The target is a bacterial HTH arsR-type domain-containing protein.

Target sequence: MRDLLAITKALGDENRLRALGLLEGRELCLCQIIEVLALAPSTVSRHMAILHQARLVESRKQGRWAYFRLADVDSRAGKASKTDAPPAEAGPALALVLASLKSSTQGKTDQKQLKQVLKLEPEELCRQQSCRSGCA

Starting nanobody, numbered sequentially along the chain: QVQLVESGGGLVQAGGSLRLSCAASGFTVRTLTIYWYRQAPGKEREWVAAISAYGSSTEYADSVKGRFTISRDNAKNTVYLQMNSLKPEDTAVYYCYVELGKAYWGQGTQVTVSA

The predicted pose of the binder on its target:
Amino acid sequence: MRDLLAITKALGDENRLRALGLLEGRELCLCQIIEVLALAPSTVSRHMAILHQARLVESRKQGRWAYFRLADVDSRAGKASKTDAPPAEAGPALALVLASLKSSTQGKTDQKQLKQVLKLEPEELCRQQSCRSGCA
Amino acid sequence: QVQLVESGGGLVQAGGSLRLSCAASGFTVRTLTIYWYRQAPGKEREWVAAISAYGSSTEYADSVKGRFTISRDNAKNTVYLQMNSLKPEDTAVYYCYVELGKAYWGQGTQVTVSA
Repeated sequence: MRDLLAITKALGDENRLRALGLLEGRELCLCQIIEVLALAPSTVSRHMAILHQARLVESRKQGRWAYFRLADVDSRAGKASKTDAPPAEAGPALALVLASLKSSTQGKTDQKQLKQVLKLEPEELCRQQSCRSGCA
Repeated sequence: QVQLVESGGGLVQAGGSLRLSCAASGFTVRTLTIYWYRQAPGKEREWVAAISAYGSSTEYADSVKGRFTISRDNAKNTVYLQMNSLKPEDTAVYYCYVELGKAYWGQGTQVTVSA
């Protein structure tokens, strides 16, 4: 019940649903997610933290860049004996969100924008965003 | 370093079978959608099959349905394409593909099906 409650709270935001849709079958850097969502970087970072706390996404760092992917709900190895293991409800919840976005206008628009974003090297995009938000 | 290395191609007679492998390094295949594409001489690269991260669902181009099977071995970090009932029109270089911040392609493996 507690895991389900955390998941439903995390899913209660349109932009968090959009972020989950972007991650279907792929890994993205935070900058790529920011570019598609078109929100302030701190706002997107907070959204990704909420999704991570609900164990709907996993993250890694490479250099100074954060990368995200959907939680590995199909792992049979039990390798996450830690509290990071996705809850049993994560798989069905993600499946529901992804199916809904696949048929939605917003989900289709986001996928088209993502295709353009993926043409840039992730590090170059992140640098461009830093310039837009912090350059003179 | 992200790498995809295809293998298992070769020359086979029509009606025969081949199993292609896509060995991945620098990332794990379990949570990603992995695609097979092929490119015949003089044609554009075309999608053949995909295996999704969740539900282990598979999708196929109409031209290969019922003949090709995509599968995944997470312990070996490898995706397979079992190709049965091969036809001369299946002759192509076969590539695996993944999206990890950007597009990554393997080097490809040649499949040649003789009449």

All structures here are computed, and each outcome comes from comparing predicted interfaces, with nothing measured in the lab.

The first mutant, L32H in CDR1, is disfavored by the calculation. Neither it nor the starting nanobody settles into a reliable pose, so there are no contacts to explain the difference. The starting sequence remains the current lead.

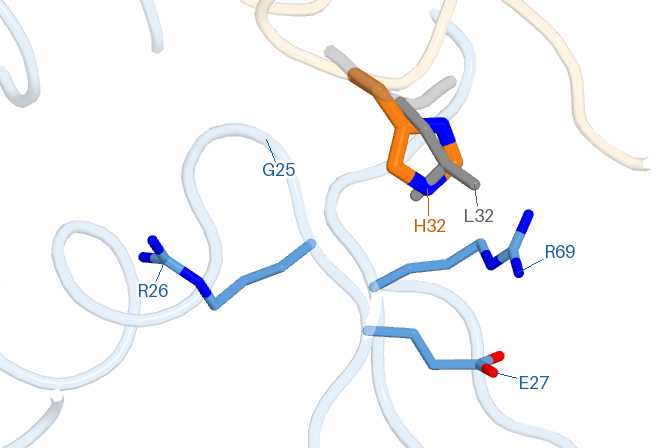
L32H near target G25, R26, E27 and R69, with the old side chain in gray, the new one in orange and target residues in blue. In every panel, a dashed line is a polar contact in that particular model; the text counts only contacts that most of the models share.

With T33S/G55N/G101L, one edit in each CDR, predicted binding is weaker. The placement is still uncertain, and the loss cannot be assigned to any one edit.

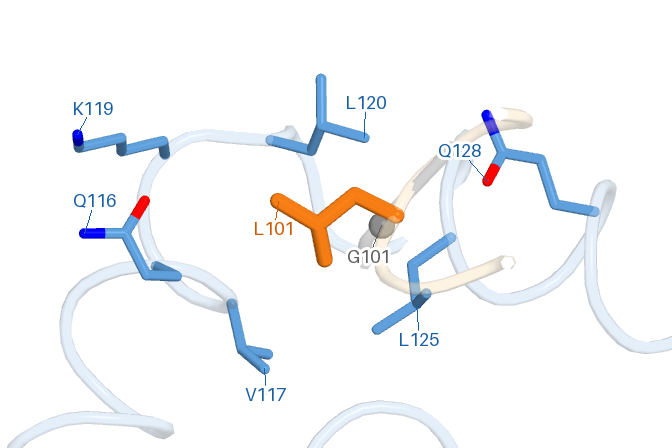
G101L near target Q116, V117, K119 and L120, with the old binder laid onto the new pose.

L100Y in CDR3 greatly increases predicted affinity. The nanobody now has a defined pose, with its Y100 lying against E27 and R60 in the target's strands. An aromatic ring with a polar tip plausibly suits these long, charged side chains better than leucine does. This mutant becomes the current lead.

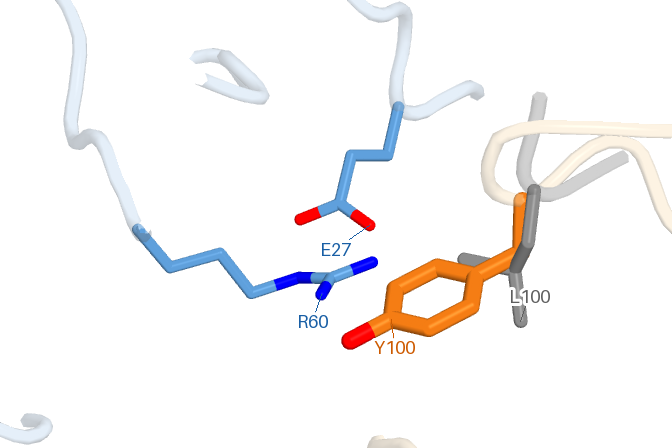
L100Y with target E27 and R60.

Y54I in CDR2 is predicted to be damaging. The tyrosine hydrogen-bonds to the backbone of target A71 and rests on target V73, whereas isoleucine only grazes target L70, D74 and L98. It seems to give up a polar anchor without finding a snug hydrophobic seat, so Y54 stays.

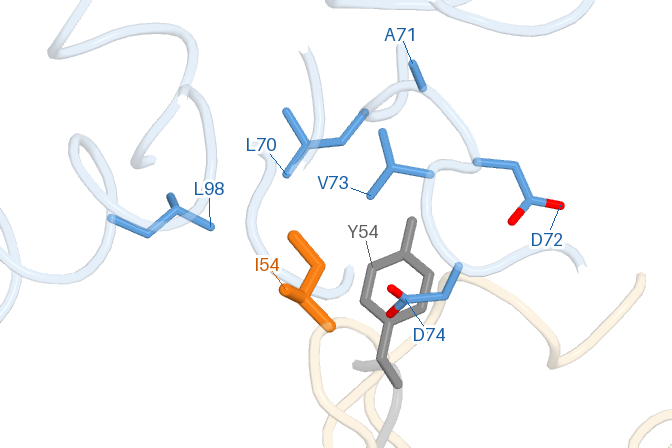
Y54I with target L70 through D74 and L98.

For E99D in CDR3, predicted binding is sharply reduced. In the current lead, E99 forms a salt bridge with target R26, packs against target R26 and L118, and pairs its backbone with that of target E27. With aspartate, no dependable pose remains. The charge is the same but the side chain is a methylene shorter, which suggests that reach matters.

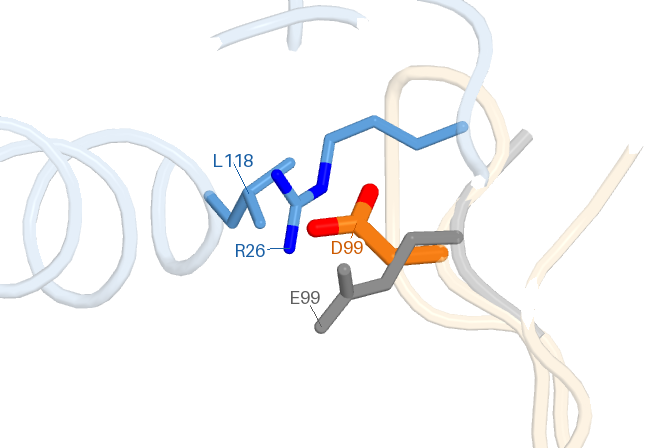
E99D near target R26 and L118, with the mutant laid onto the earlier pose.

T31Y/Y54L/Y100H leaves predicted binding essentially unchanged. In CDR1, Y31 keeps the threonine's contact with target D72 and extends to target R69. L54 loses the hydrogen bond to target A71 and merely brushes target V73 and L98. H100 gives up target R60 but still lies on target E27 and now hydrogen-bonds to it. Gains and losses may cancel, and the current lead stays.

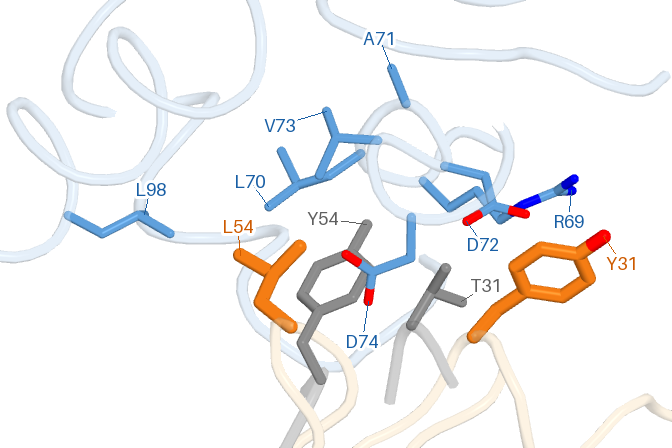
Y54L and T31Y with target R69 through D74 and L98.

Y35P, at the end of CDR1, is predicted to be tolerated. The tyrosine only skims target R26, and proline makes no lasting contact, so this position appears peripheral. Binder T31 and the backbones of binder T28 and R30 gain hydrogen bonds to target R69, but there is no clear net benefit and the edit is not kept.

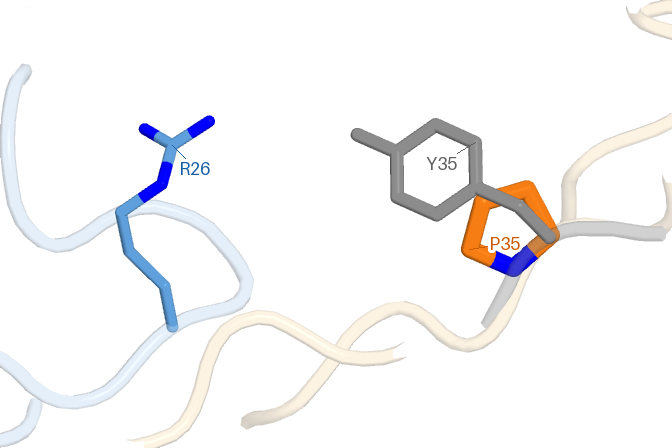
Y35P with target R26.

Predicted affinity decreases with T31N/T33N/S52Y. N31 adds a hydrogen bond to target D72, N33 preserves the threonine's backbone pairing and packing with target G25, and CDR2 position 52 has no persistent contact as either serine or tyrosine. Binder R30 and Y54 even pick up contacts with target R69 and L98, respectively. The contacts do not explain the loss.

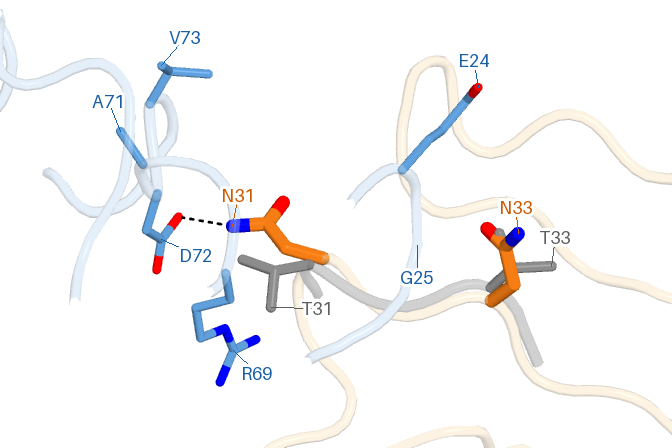
T31N and T33N with target E24, G25, R69 and D72.

E99W is strongly disfavored by the calculation. The pose becomes unreliable. Tryptophan cannot form the salt bridge with target R26, and its bulk may also hinder the neighboring backbone pairing with target E27.

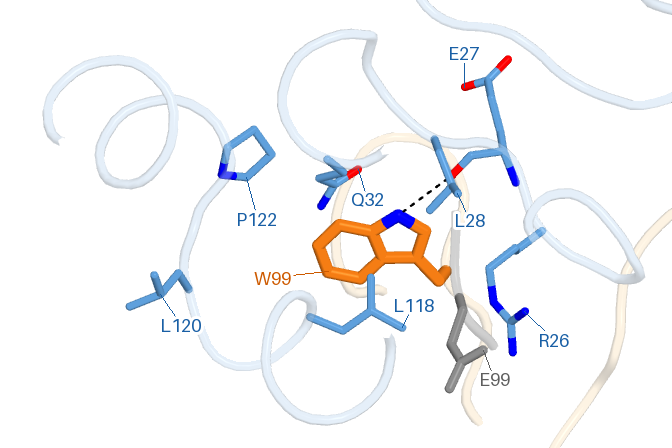
E99W near target R26, E27, L28 and L118.

With E99K, predicted binding is much weaker. Again the model finds no convincing placement. Lysine has ample length, but it would bring a positive charge to target R26 and K115, where repulsion is likely.

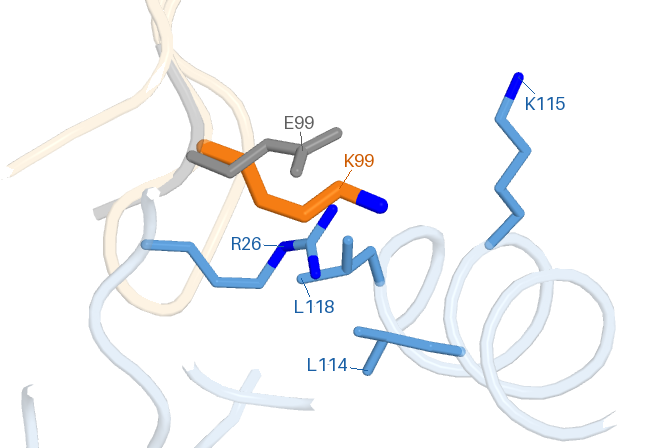
E99K near target R26, L114, K115 and L118, with the mutant laid onto the earlier pose.

R30S/L32W/G101N is predicted to be severely damaging. In the current lead, R30 forms a salt bridge with target D72, L32 rests on target R26, and G101 uses its backbone to hydrogen-bond to target E27 and Q32. The mutant has no trustworthy pose. Losing the charge pair or crowding either of the other sites could be responsible, but these effects cannot be separated.

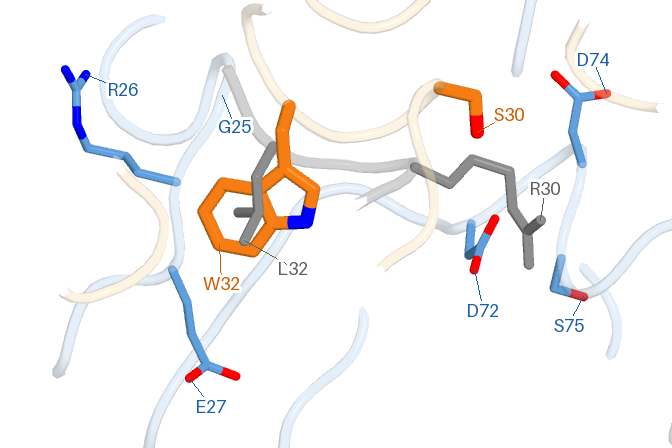
L32W and R30S near target G25, R26, E27 and D72.

E99I reduces predicted binding. Isoleucine retains the packing on target R26 and L118 and the backbone pairing with target E27, while binder T31 gains a hydrogen bond to target R69. The salt bridge, however, is gone. Since this costs less than aspartate, tryptophan or lysine, I infer that a well-fitting aliphatic portion helps hold the pose and that glutamate adds the right charge at the right distance.

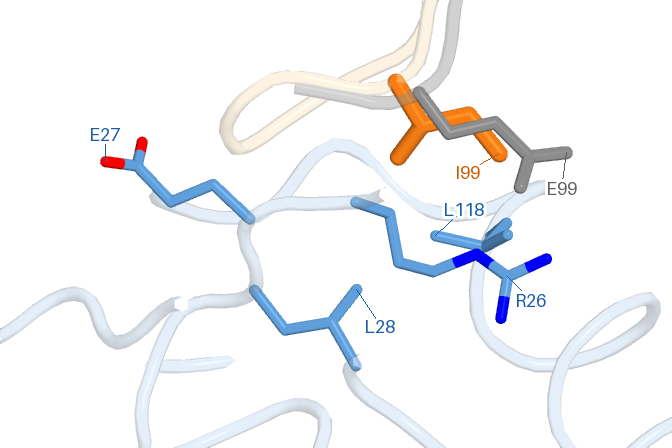
E99I with target R26, E27, L28 and L118.

Predicted affinity decreases steeply for R30N/Y54F/E99D. The edits remove the charge that pairs with target D72, strip the hydroxyl from the ring beside target A71, and shorten the acid facing target R26. No reliable pose survives. E99D does that by itself, so this mutant says little about the other two edits.

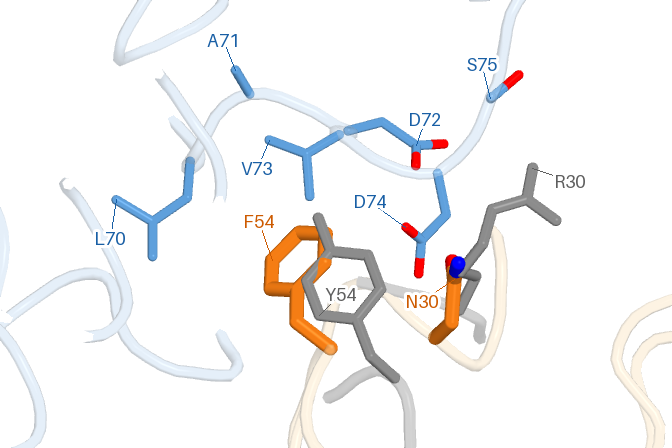
Y54F and R30N near target L70 through S75, with the mutant laid onto the earlier pose.

K102D in CDR3 is heavily disfavored by the calculation. The binder's lysine forms a salt bridge with target E121 and leans on target P122 in the adjoining helix. Aspartate would set one acid against another, which probably explains why the pose is no longer well defined.

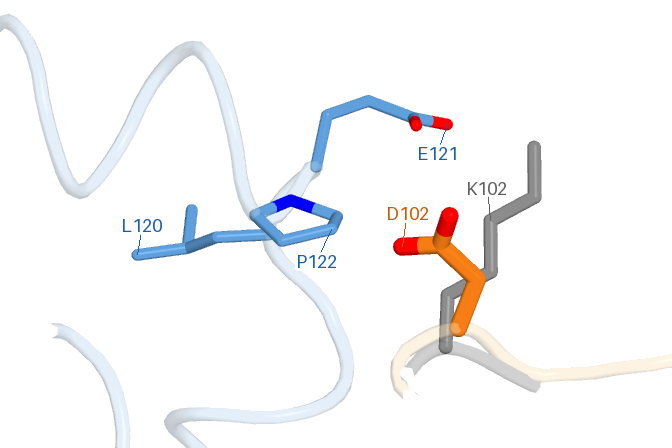
K102D near target L120, E121 and P122, with the mutant laid onto the earlier pose.

K102R is predicted to be advantageous. Arginine keeps the contacts with target E121 and P122 and also forms a salt bridge with target E123, while binder Y54 gains a hydrogen bond to target D72. The broad guanidinium group seems better able than the lysine amine to span this acidic patch. K102R joins L100Y in the current lead.

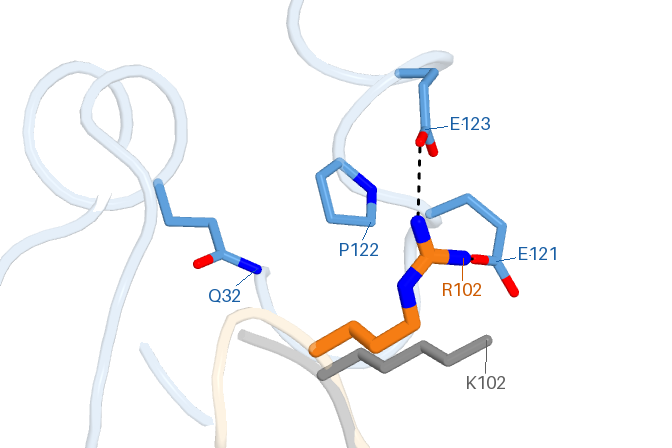
K102R with target Q32, E121, P122 and E123.

With A53G/Y54I/G101L, predicted binding is much stronger. L101 keeps the glycine's backbone hydrogen bonds to target E27 and Q32 and adds side-chain packing against E27, L28 and Y67 in the target's strands. In CDR2, G53 lightly contacts target D74, and I54 trades the tyrosine's hydrogen bonds to target D72 and V73 for hydrophobic contact with target V73 and L94. Binder T28, R30 and T31 gain hydrogen bonds to target R69. Some contacts go too: binder R30's hydrogen bond to target D74, and the packing of binder Y100 on target R60 and of binder R102 on target P122.

Context evidently matters, since Y54I alone was disfavored, as was an earlier combination containing G101L. The leucine may fill an empty patch, and the glycine may let CDR2 seat the isoleucine better, but no mutant isolates either effect. All three edits pass into the current lead.

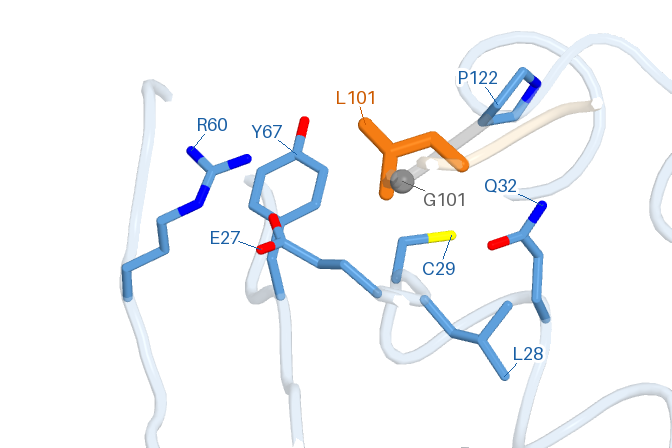
G101L with target E27, L28, Q32 and Y67.

G53P causes a large decrease in predicted affinity. Proline makes only glancing contact with target G25 and D74, and the visible damage lies elsewhere: binder I54 leaves target V73, the backbone of binder G55 loses its hydrogen bond to target D74, and binder E99 loses its backbone pairing with target E27. The rigid ring probably reshapes CDR2 and shifts the whole nanobody, so G53 stays.

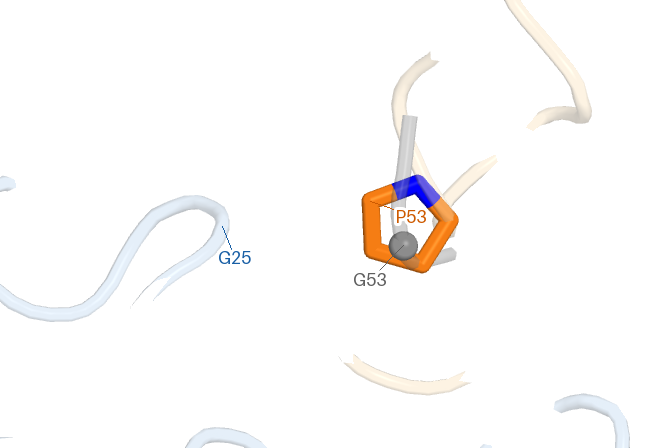
G53P with target G25.

For T33L, predicted binding is greatly reduced. Leucine keeps the packing and backbone pairing with target G25, but the backbone hydrogen bond between binder E99 and target E27 disappears. The larger side chain may push the nanobody slightly off this stretch, although the contacts only partly account for so large a loss. T33 stays.

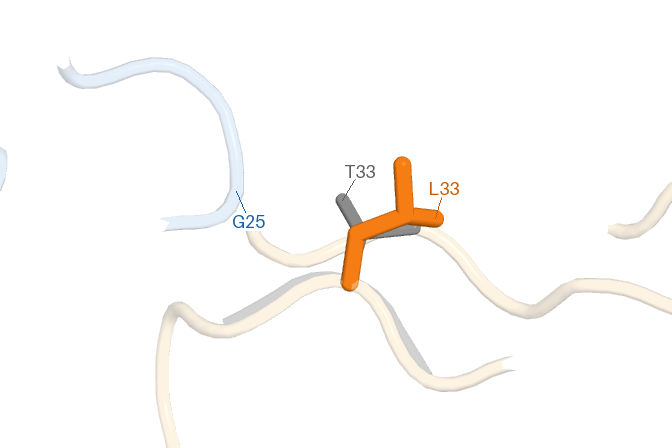
T33L with target G25.

The best design overall is therefore A53G/Y54I/L100Y/G101L/K102R, with a confidently modelled interface and far stronger predicted binding than the start.

Final nanobody: QVQLVESGGGLVQAGGSLRLSCAASGFTVRTLTIYWYRQAPGKEREWVAAISGIGSSTEYADSVKGRFTISRDNAKNTVYLQMNSLKPEDTAVYYCYVEYLRAYWGQGTQVTVSA

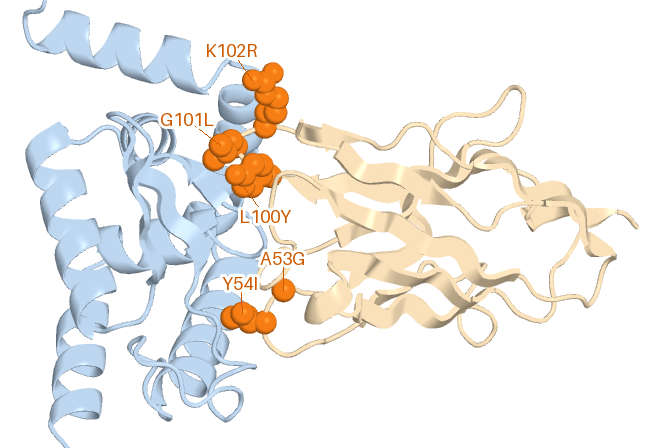
The final complex, with the target in pale blue, the binder in pale orange and side chains that differ from the start as orange spheres.

The predictions favor a binder that pairs its backbone with the target's G25 to E27 stretch, here through binder positions 33, 99 and 101, and surrounds that pairing with matched side chains. Position 99 is best as glutamate, which in the final model reaches target R26 and K115 while packing on target L118. Position 100 favors tyrosine over leucine, lying on target E27 and hydrogen-bonding to target R60. Position 102 needs a positive charge facing target E121, preferably arginine.

The favored combination also places leucine at binder position 101 against target L28 and Y67, and isoleucine at 54, next to a flexible G53, against target V73 and L94. These are supported as a set. Further contacts, not tested individually, include binder R30 with target E58 and D72, binder T31 with target R69, binder L32 with target R26, and binder E59 with target K102.

The calculations argue against shortening, enlarging, neutralizing or reversing the acid at binder position 99, and against an acid at 102, proline at 53 or leucine at 33. Extra hydrogen bonds do not guarantee a predicted gain, so keeping the central backbone pairing and the charge matches beside it appears to matter more.